# Design review: an antibody Fv against a Bacillota addiction module antitoxin

Target, an addiction module antitoxin from Bacillota (possibly a single domain): MKMKYRIEYEKSCVKYLKKLDKNTQIRIINAINQLPFGDIKRLQGSTEDYRLRVGQYRVIFSRYEEELLVKIIQISPRGQIYK

Starting Fv, numbered sequentially along each chain: VH: QVQLVQSGAEVKKPGASVKVSCKAFGYTFSTYNLHWVRQAPGQGLEWVGWIFPLLGLTNYAQKFQGRVTMTRDTSISTAYMELSRLRSDDTAVYYCARLGAVLFNGPIRYYWGQGTMVTVSS VL: DIQMTQSPSSVSASVGDRVTIACRASQSISSFLNWYQQRPGKAPQLLIYAASSLASGVPSRFSGSGSGTDFTLTINSLQPEDFATYYCQQKYSHTYTFGGGTKLEIK

A model of the two together, with the target as the first chain:
Amino acid sequence: MKMKYRIEYEKSCVKYLKKLDKNTQIRIINAINQLPFGDIKRLQGSTEDYRLRVGQYRVIFSRYEEELLVKIIQISPRGQIYK
Amino acid sequence: QVQLVQSGAEVKKPGASVKVSCKAFGYTFSTYNLHWVRQAPGQGLEWVGWIFPLLGLTNYAQKFQGRVTMTRDTSISTAYMELSRLRSDDTAVYYCARLGAVLFNGPIRYYWGQGTMVTVSS
Amino acid sequence: DIQMTQSPSSVSASVGDRVTIACRASQSISSFLNWYQQRPGKAPQLLIYAASSLASGVPSRFSGSGSGTDFTLTINSLQPEDFATYYCQQKYSHTYTFGGGTKLEIK
């Protein structure tokens, strides 16, 4: 069965991206647009949450299978985790 | 169904500018990169750049830096590519394309517009 | 930018033949390589992604292999609809680069 996901961003992630320099924005956006490819791991203790590593940054995203939705919920440096 | 519909053919003189549009259907326009790729007659494919509509963030091939401007209007799900200071070797078919998909189960598919012929001649 | 070199630039083959097309990157791109098929007058279509994974609807006679700098597209038992131009493309760097193409013609 073929499943097509839409992508949404938390407002805080959009604000964080705007603070970064253009080259960093490009690297992170390019990596998100290539999902599910890249350095991805499921977060321990979660069924929906994953970490995508992009250089010194981590992108936390949630995958909601019933809604066919990937939501970008956190972008942070050096493995910082905000739950 | 994902579909990309481009504006019609253009004939331009050297030194002019051209602006090609690409209207997107069937997916969330704002959160996917939209690419522009051109192909001169009888030649190979050449990547021009992409725009990420949510931020208006653009990423151009070095060859086109300074001559290409990519913009969008998210309210009508439409992207634009403007190429300035045209020369005869800019004559090509210009495609918009979604060269990515978020699919966790099963094979992926890319989507291309029908192409817009831009002819630059004196 | 990462340069992509395809060989041969053209090949003549008959229906039923096995054809191999090579693509080489100027630096390692891991497995971030796509193959496209373009029929005359049409937009390109994704054929292979991630070096070896078949795109939606692509027949199993197509296969891709390689990683790092050297990649191969193989077509087993060539069919009439396979006469087209084939392009490789890297997506490893933040800019994308296509190979020069390989035109596959009927003998």
């Amino acid at each position: 069965m073929k499943m097509k996901y839409r992508i949404e961003y938390e407002k805080s992630c959009v604000k964080y991206l705007k603070k970064l320099d253009k080259n960093t924005q490009i690297r992170i956006i390019n990596a998100i647009n290539q999902l599910p490819f890249g350095d991805i791991k499921r977060l321990q203790g979660s069924t929906e949450d994953y970490r995508l590593r992009v250089g010194q940054y981590r992108v936390i995203f949630s995958r909601y299978e019933e809604e066919l939705l990937v939501k970008i919920i956190q972008i942070s440096p050096r493995g910082q985790i905000y739950k | 169904q994902v579909q990309l519909v481009q504006s019609g053919a253009e004939v331009k003189k050297p030194g002019a500018s051209v602006k090609v549009s690409c209207k997107a259907f069937g997916y969330t326009f704002s959160t996917y990169n939209l690419h522009w790729v051109r192909q001169a007659p009888g030649q190979g494919l050449e990547w021009v750049g992409w725009i990420f509509p949510l931020l208006g963030l653009t990423n151009y091939a070095q060859k086109f830096q300074g001559r290409v401007t990519m913009t969008r209007d998210t309210s009508i799900s439409t992207a634009y590519m403007e190429l300035s200071r045209l020369r005869s070797d800019d004559t090509a078919v210009y495609y918009c394309a979604r060269l990515g998909a978020v699919l966790f189960n099963g094979p992926i598919r890319y989507y291309w517009g029908q192409g817009t012929m831009v002819t630059v001649s004196s | 930018d990462i340069q992509m070199t395809q060989s041969p630039s053209s090949v003549s083959a008959s229906v039923g033949d096995r054809v191999t097309i090579a693509c080489r990157a100027s630096q390692s791109i891991s497995s971030f390589l796509n193959w496209y098929q373009q029929r005359p007058g049409k937009a390109p279509q994704l054929l292979i992604y991630a070096a070896s994974s078949l795109a939606s609807g692509v027949p199993s006679r197509f296969s891709g292999s390689g990683s790092g700098t050297d990649f191969t597209l193989t077509i087993n038992s060539l069919q009439p609809e396979d006469f087209a131009t084939y392009y490789c493309q890297q997506k490893y760097s933040h800019t994308y680069t296509f190979g020069g193409g390989t035109k596959l013609e009927i003998k």

All structures and binding effects here are computed, and only experiments could confirm them.

## 1. L:H94->R

The first candidate mutates L:H94 in CDR-L3, which rests against target I26 (H: and L: mark the heavy and light chains; target residues have no prefix). It ranks far worse than the starting design, which remains the reference. No reliable pose emerges, so contacts cannot explain the loss, though repulsion from nearby R27 is possible.

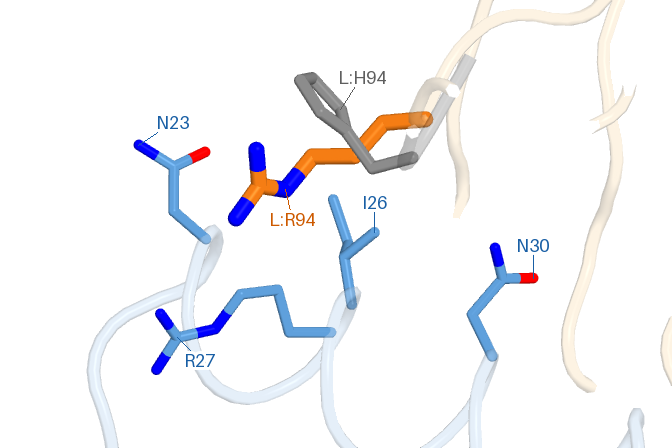
L:H94->R beside N23, I26, R27 and N30, with the old side chain gray, the new one orange and target residues blue. Dashes in these pictures mark polar contacts in a single prediction; only those that persist from model to model count as bonds in the text.

## 2. H:N105->R

Arginine replaces H:N105, a CDR-H3 residue lying against M3. The mutation is predicted to diminish binding and is dropped. Arginine trades the M3 contact for a salt bridge with E65, which may not repay the cost of placing a long, positive side chain near R63.

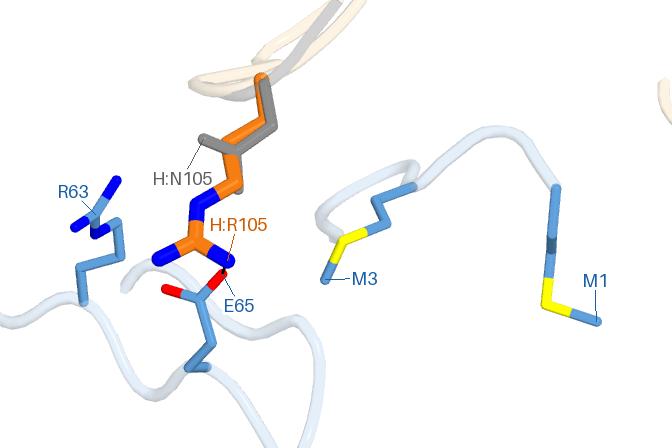
H:N105->R with target M1, M3, R63 and E65.

## 3. H:T31->S

In CDR-H1, H:T31 hydrogen-bonds to the I7 backbone and packs against I7 and Y9. With serine, the modelled interaction gets much weaker, so threonine stays. The complex cannot be placed with confidence. Since serine keeps the hydroxyl, the missing methyl probably matters, either for packing or for orienting the hydrogen bond.

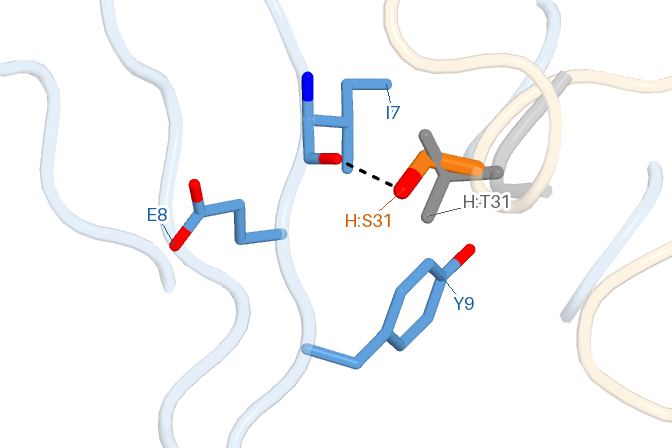
H:T31->S with target I7, E8 and Y9.

## 4. L:F32->W

This mutation enlarges L:F32 in CDR-L1, whose ring only grazes Q34. The candidate ranks better and becomes the reference. Tryptophan lies against Q34, F37 and G38, suggesting that the broader indole covers a stretch of target surface that phenylalanine cannot reach.

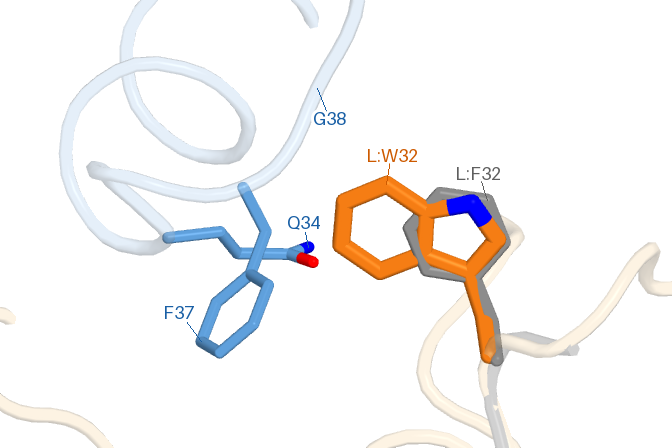
L:F32->W with target Q34, F37 and G38.

## 5. H:V102->E, L:W32->Y, L:A50->I

H:V102 in CDR-H3 pairs backbone to backbone with Y5 and contacts Y5, I7, L35 and V70. L:W32 covers Q34, F37 and G38, while L:A50 in CDR-L2 meets F37. Mutating all three leaves the ranking about level, and the reference stands.

Glutamate gives up the valine's contacts for K4, and tyrosine only skims the tryptophan's patch. Isoleucine keeps the F37 contact, now joined by H:A101. Gains may offset losses, but the individual effects cannot be separated.

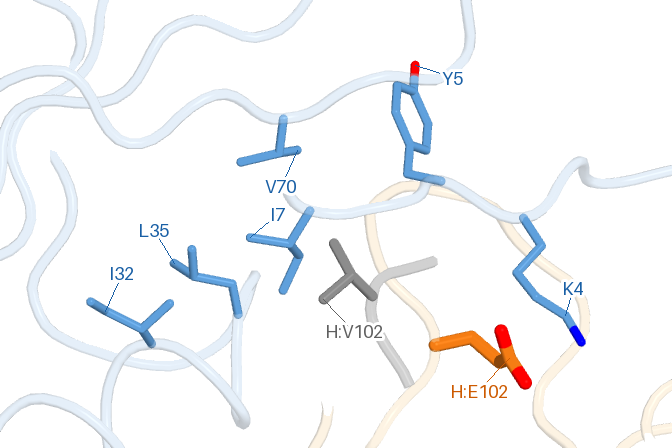
H:V102->E with target K4, Y5, I7, L35 and V70.

## 6. H:L55->K, H:F104->R, H:I108->V

H:L55 in CDR-H2 touches L17 and K18. In CDR-H3, H:F104 nestles among Y5, P36, F61, R63 and V70, and H:I108 meets F37. Together the mutations are expected to hurt badly, and none is kept. There is no dependable pose. Arginine in a largely hydrophobic pocket beside R63 is a plausible cause, but it is not tested alone.

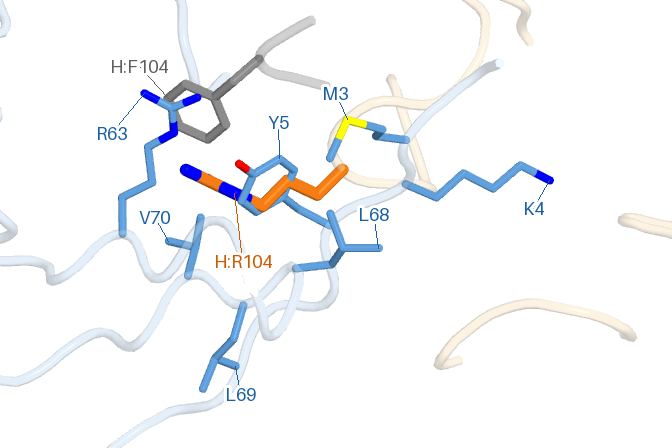
H:F104->R overlaid on the reference pose, with target Y5, R63 and V70.

## 7. H:L103->M

Methionine replaces H:L103, which leans on M3 and K4 from CDR-H3. Predicted binding is essentially unchanged, so leucine stays. Methionine contacts K2 instead, and the backbone hydrogen bond from L:K91 to Q34 disappears. The target's N-terminal segment seems undemanding about this side chain's shape.

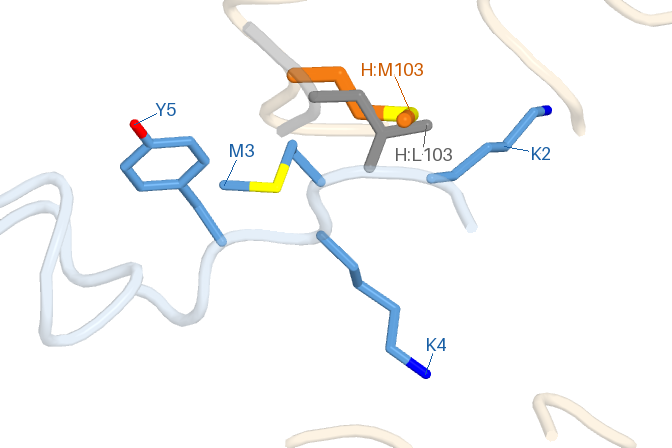
H:L103->M with target K2, M3, K4 and Y5.

## 8. H:L57->E

H:L57 in CDR-H2 lies along a target helix, touching K22, Q25, I26 and I29. Glutamate here ranks far worse and is set aside. The bound arrangement is uncertain, but burying a carboxylate against isoleucines probably costs more than nearby K22 could return.

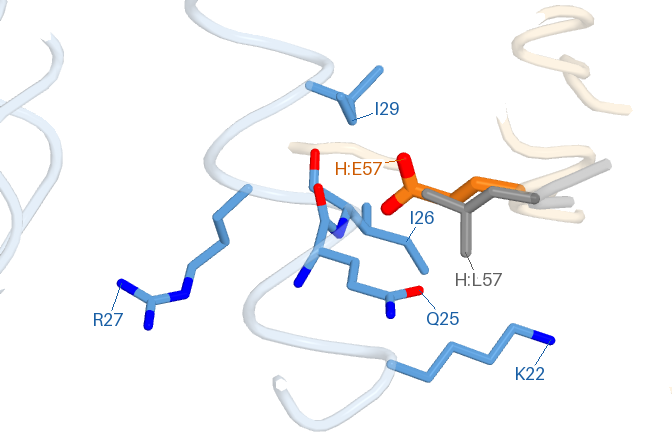
H:L57->E overlaid on the reference pose, with target K22, Q25, I26 and I29.

## 9. H:N105->S

In the current reference, H:N105 only brushes M3, R63 and E65. Shortening it to serine makes little difference to the modelled interaction, and the reference is retained. Serine keeps just a faint contact with E65, so a small polar residue appears sufficient here.

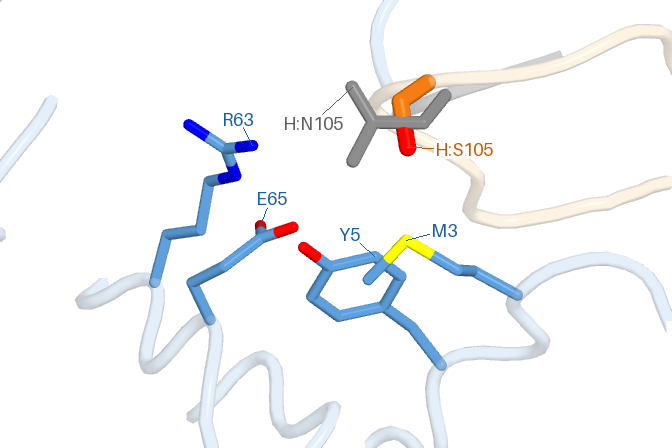
H:N105->S with target M3, Y5, R63 and E65.

## 10. H:T31->I, H:F52->W, H:Y111->Q

H:T31 bonds to the I7 backbone and touches I7 and Y9, H:F52 in CDR-H2 sits against Y9 and I29, and H:Y111 in CDR-H3 has no consistent target contact. The combination is predicted to diminish binding sharply and is discarded. It yields no trustworthy pose. Losing the threonine hydroxyl or crowding in an indole could be responsible, as could an indirect effect of the glutamine.

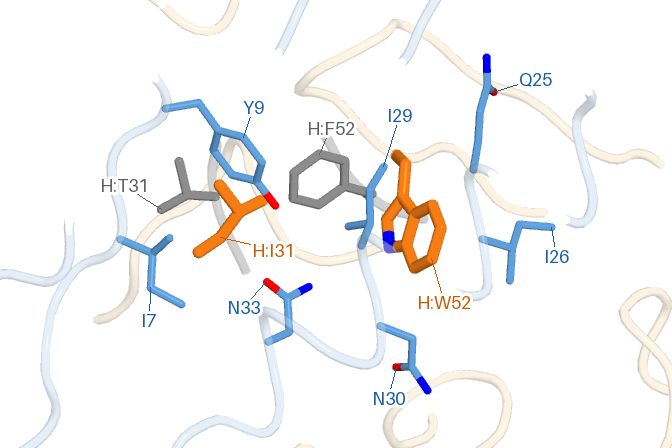
H:T31->I and H:F52->W with target I7, Y9, I29 and N33.

## 11. H:F52->Y

This candidate adds only a hydroxyl to the H:F52 ring that contacts Y9 and I29. It ranks far worse, so phenylalanine stays.

Tyrosine still touches I29 but hydrogen-bonds to Y9 instead of packing against it. H:N33 leaves target N33 to bond with N30, and H:V102 loses its backbone pairing with Y5. Meanwhile H:L54 reaches V14, and the H:T58 backbone bonds to K22. Accommodating the hydroxyl seems to shift the wider interface unfavorably despite the new bonds.

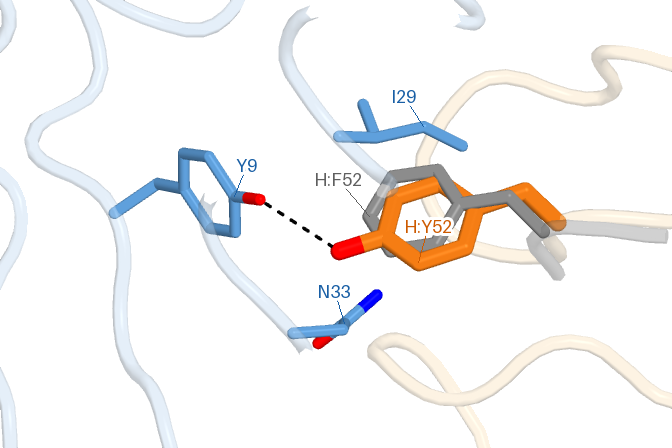
H:F52->Y with target Y9, I29 and N33.

## 12. L:K91->N

L:K91 in CDR-L3 rests on Q34 and hydrogen-bonds to it through the backbone. Asparagine is predicted to boost binding, and this candidate becomes the reference. The backbone bond survives without the packing, L:Y96 gains a hydrogen bond to Q34, and H:L103 loses its packing against K4. A shorter, neutral side chain may let Q34 settle toward L:Y96.

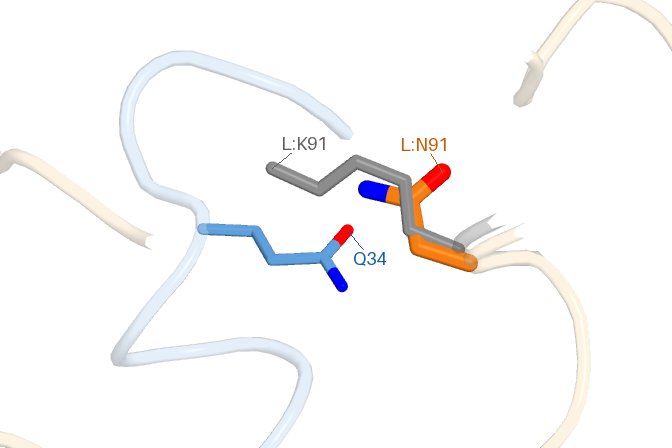
L:K91->N with target Q34.

## 13. H:Y32->R, H:L103->D, L:H94->T

H:Y32 in CDR-H1 bonds to the Y5 backbone and touches I7. H:L103 now only grazes M3, K4, Y5, L35 and P36, while L:H94 rests on I26. With all three mutated, the modelled interaction gets stronger, giving a new reference.

Arginine keeps the I7 contact but loses the hydrogen bond. Aspartate remains loosely engaged, near K2 and K4, whose charges may favor it. Threonine fits against I26, R27 and N30, perhaps suiting this helix because it is compact. No single mutation can be credited.

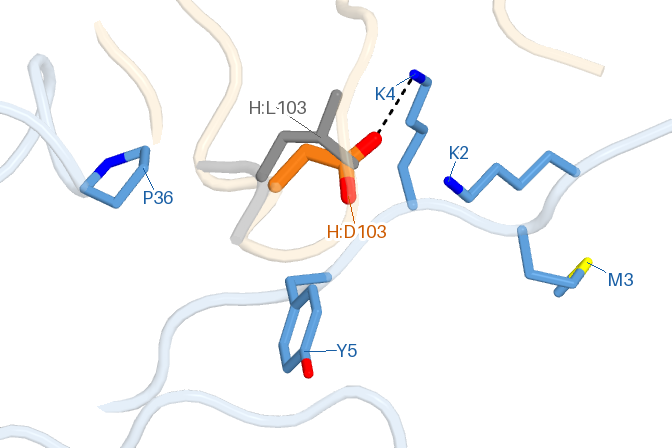
H:L103->D with target K2, M3, K4, Y5 and P36.

## 14. H:N33->Q, H:T58->Q, H:A101->N

H:N33 in CDR-H1 contacts target N33 and makes a backbone hydrogen bond to it. H:T58 in CDR-H2 skims K22 and I26, and H:A101 in CDR-H3 brushes N33, L35 and P36. The candidate ranks about even with the reference and is not adopted.

H:Q33 retains the old contacts and adds a bond to N30, while the other two positions stay marginal. Elsewhere H:L55 reaches I29, and H:N105 touches Y5 and bonds to the M3 backbone. Lost packing of H:R32 on I7 and H:V102 on Y5 may cancel these gains.

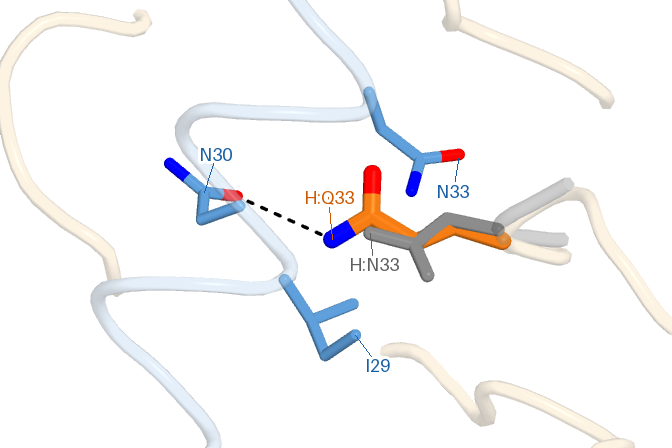
H:N33->Q with target I29, N30 and N33.

## 15. H:L57->F, H:T58->L, L:N91->H

H:L57 spans K22, Q25, I26 and I29, H:T58 lightly meets K22 and I26, and the L:N91 backbone bonds to Q34. The set is expected neither to help nor to hurt, so the reference holds.

Phenylalanine contacts L17, Q25 and I29, and H:L58 stays peripheral. Histidine bonds to Q34 and packs against Q34 and F37. H:L55 gains V14, while L:Y49 loses F37. This looks like an even exchange of contacts, with position H:57 still hydrophobic.

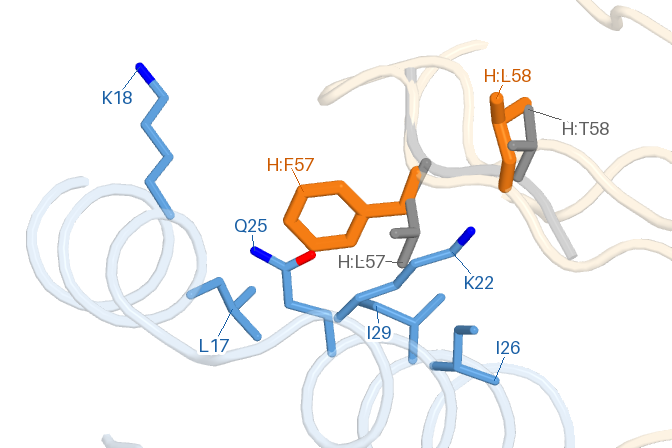
H:L57->F and H:T58->L with target L17, K22, Q25, I26 and I29.

## The resulting design

Candidate 13 is the overall best and ranks far better than the start. It carries L:F32->W, L:K91->N, H:Y32->R, H:L103->D and L:H94->T, and its interface is predicted with confidence.

Its sequence: VH: QVQLVQSGAEVKKPGASVKVSCKAFGYTFSTRNLHWVRQAPGQGLEWVGWIFPLLGLTNYAQKFQGRVTMTRDTSISTAYMELSRLRSDDTAVYYCARLGAVDFNGPIRYYWGQGTMVTVSS VL: DIQMTQSPSSVSASVGDRVTIACRASQSISSWLNWYQQRPGKAPQLLIYAASSLASGVPSRFSGSGSGTDFTLTINSLQPEDFATYYCQQNYSTTYTFGGGTKLEIK

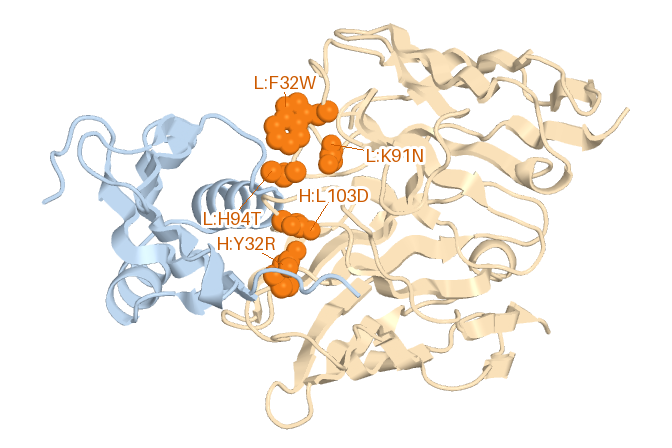
The whole final complex, with the target pale blue, the binder pale orange and side chains that differ from the start as orange spheres.

## What this target wants from a binder

The predictions favor a closely fitted, mostly hydrophobic heavy-chain surface over I7, Y9, I26 and I29. That means threonine at H:31, phenylalanine at H:52 and a nonpolar residue at H:57, supported by H:W50 and H:L55. H:V102 and H:F104 cover the patch around Y5 and V70, although both are mutated only in combinations.

On the light chain, they favor tryptophan at L:32 over Q34, F37 and G38, and asparagine rather than lysine at L:91, with L:Y96 bonding to N30 and Q34. Threonine at L:94, arginine at H:32 and aspartate at H:103 are supported as a set. A small polar residue suffices at H:105.

They disfavor arginine at L:94 or H:105, glutamate at H:57, serine at H:31, tyrosine at H:52 and, less certainly, positive charge at H:104 or H:55. Avoid trading existing packing for a salt bridge or hydrogen bond, since the new bond alone does not ensure stronger predicted binding.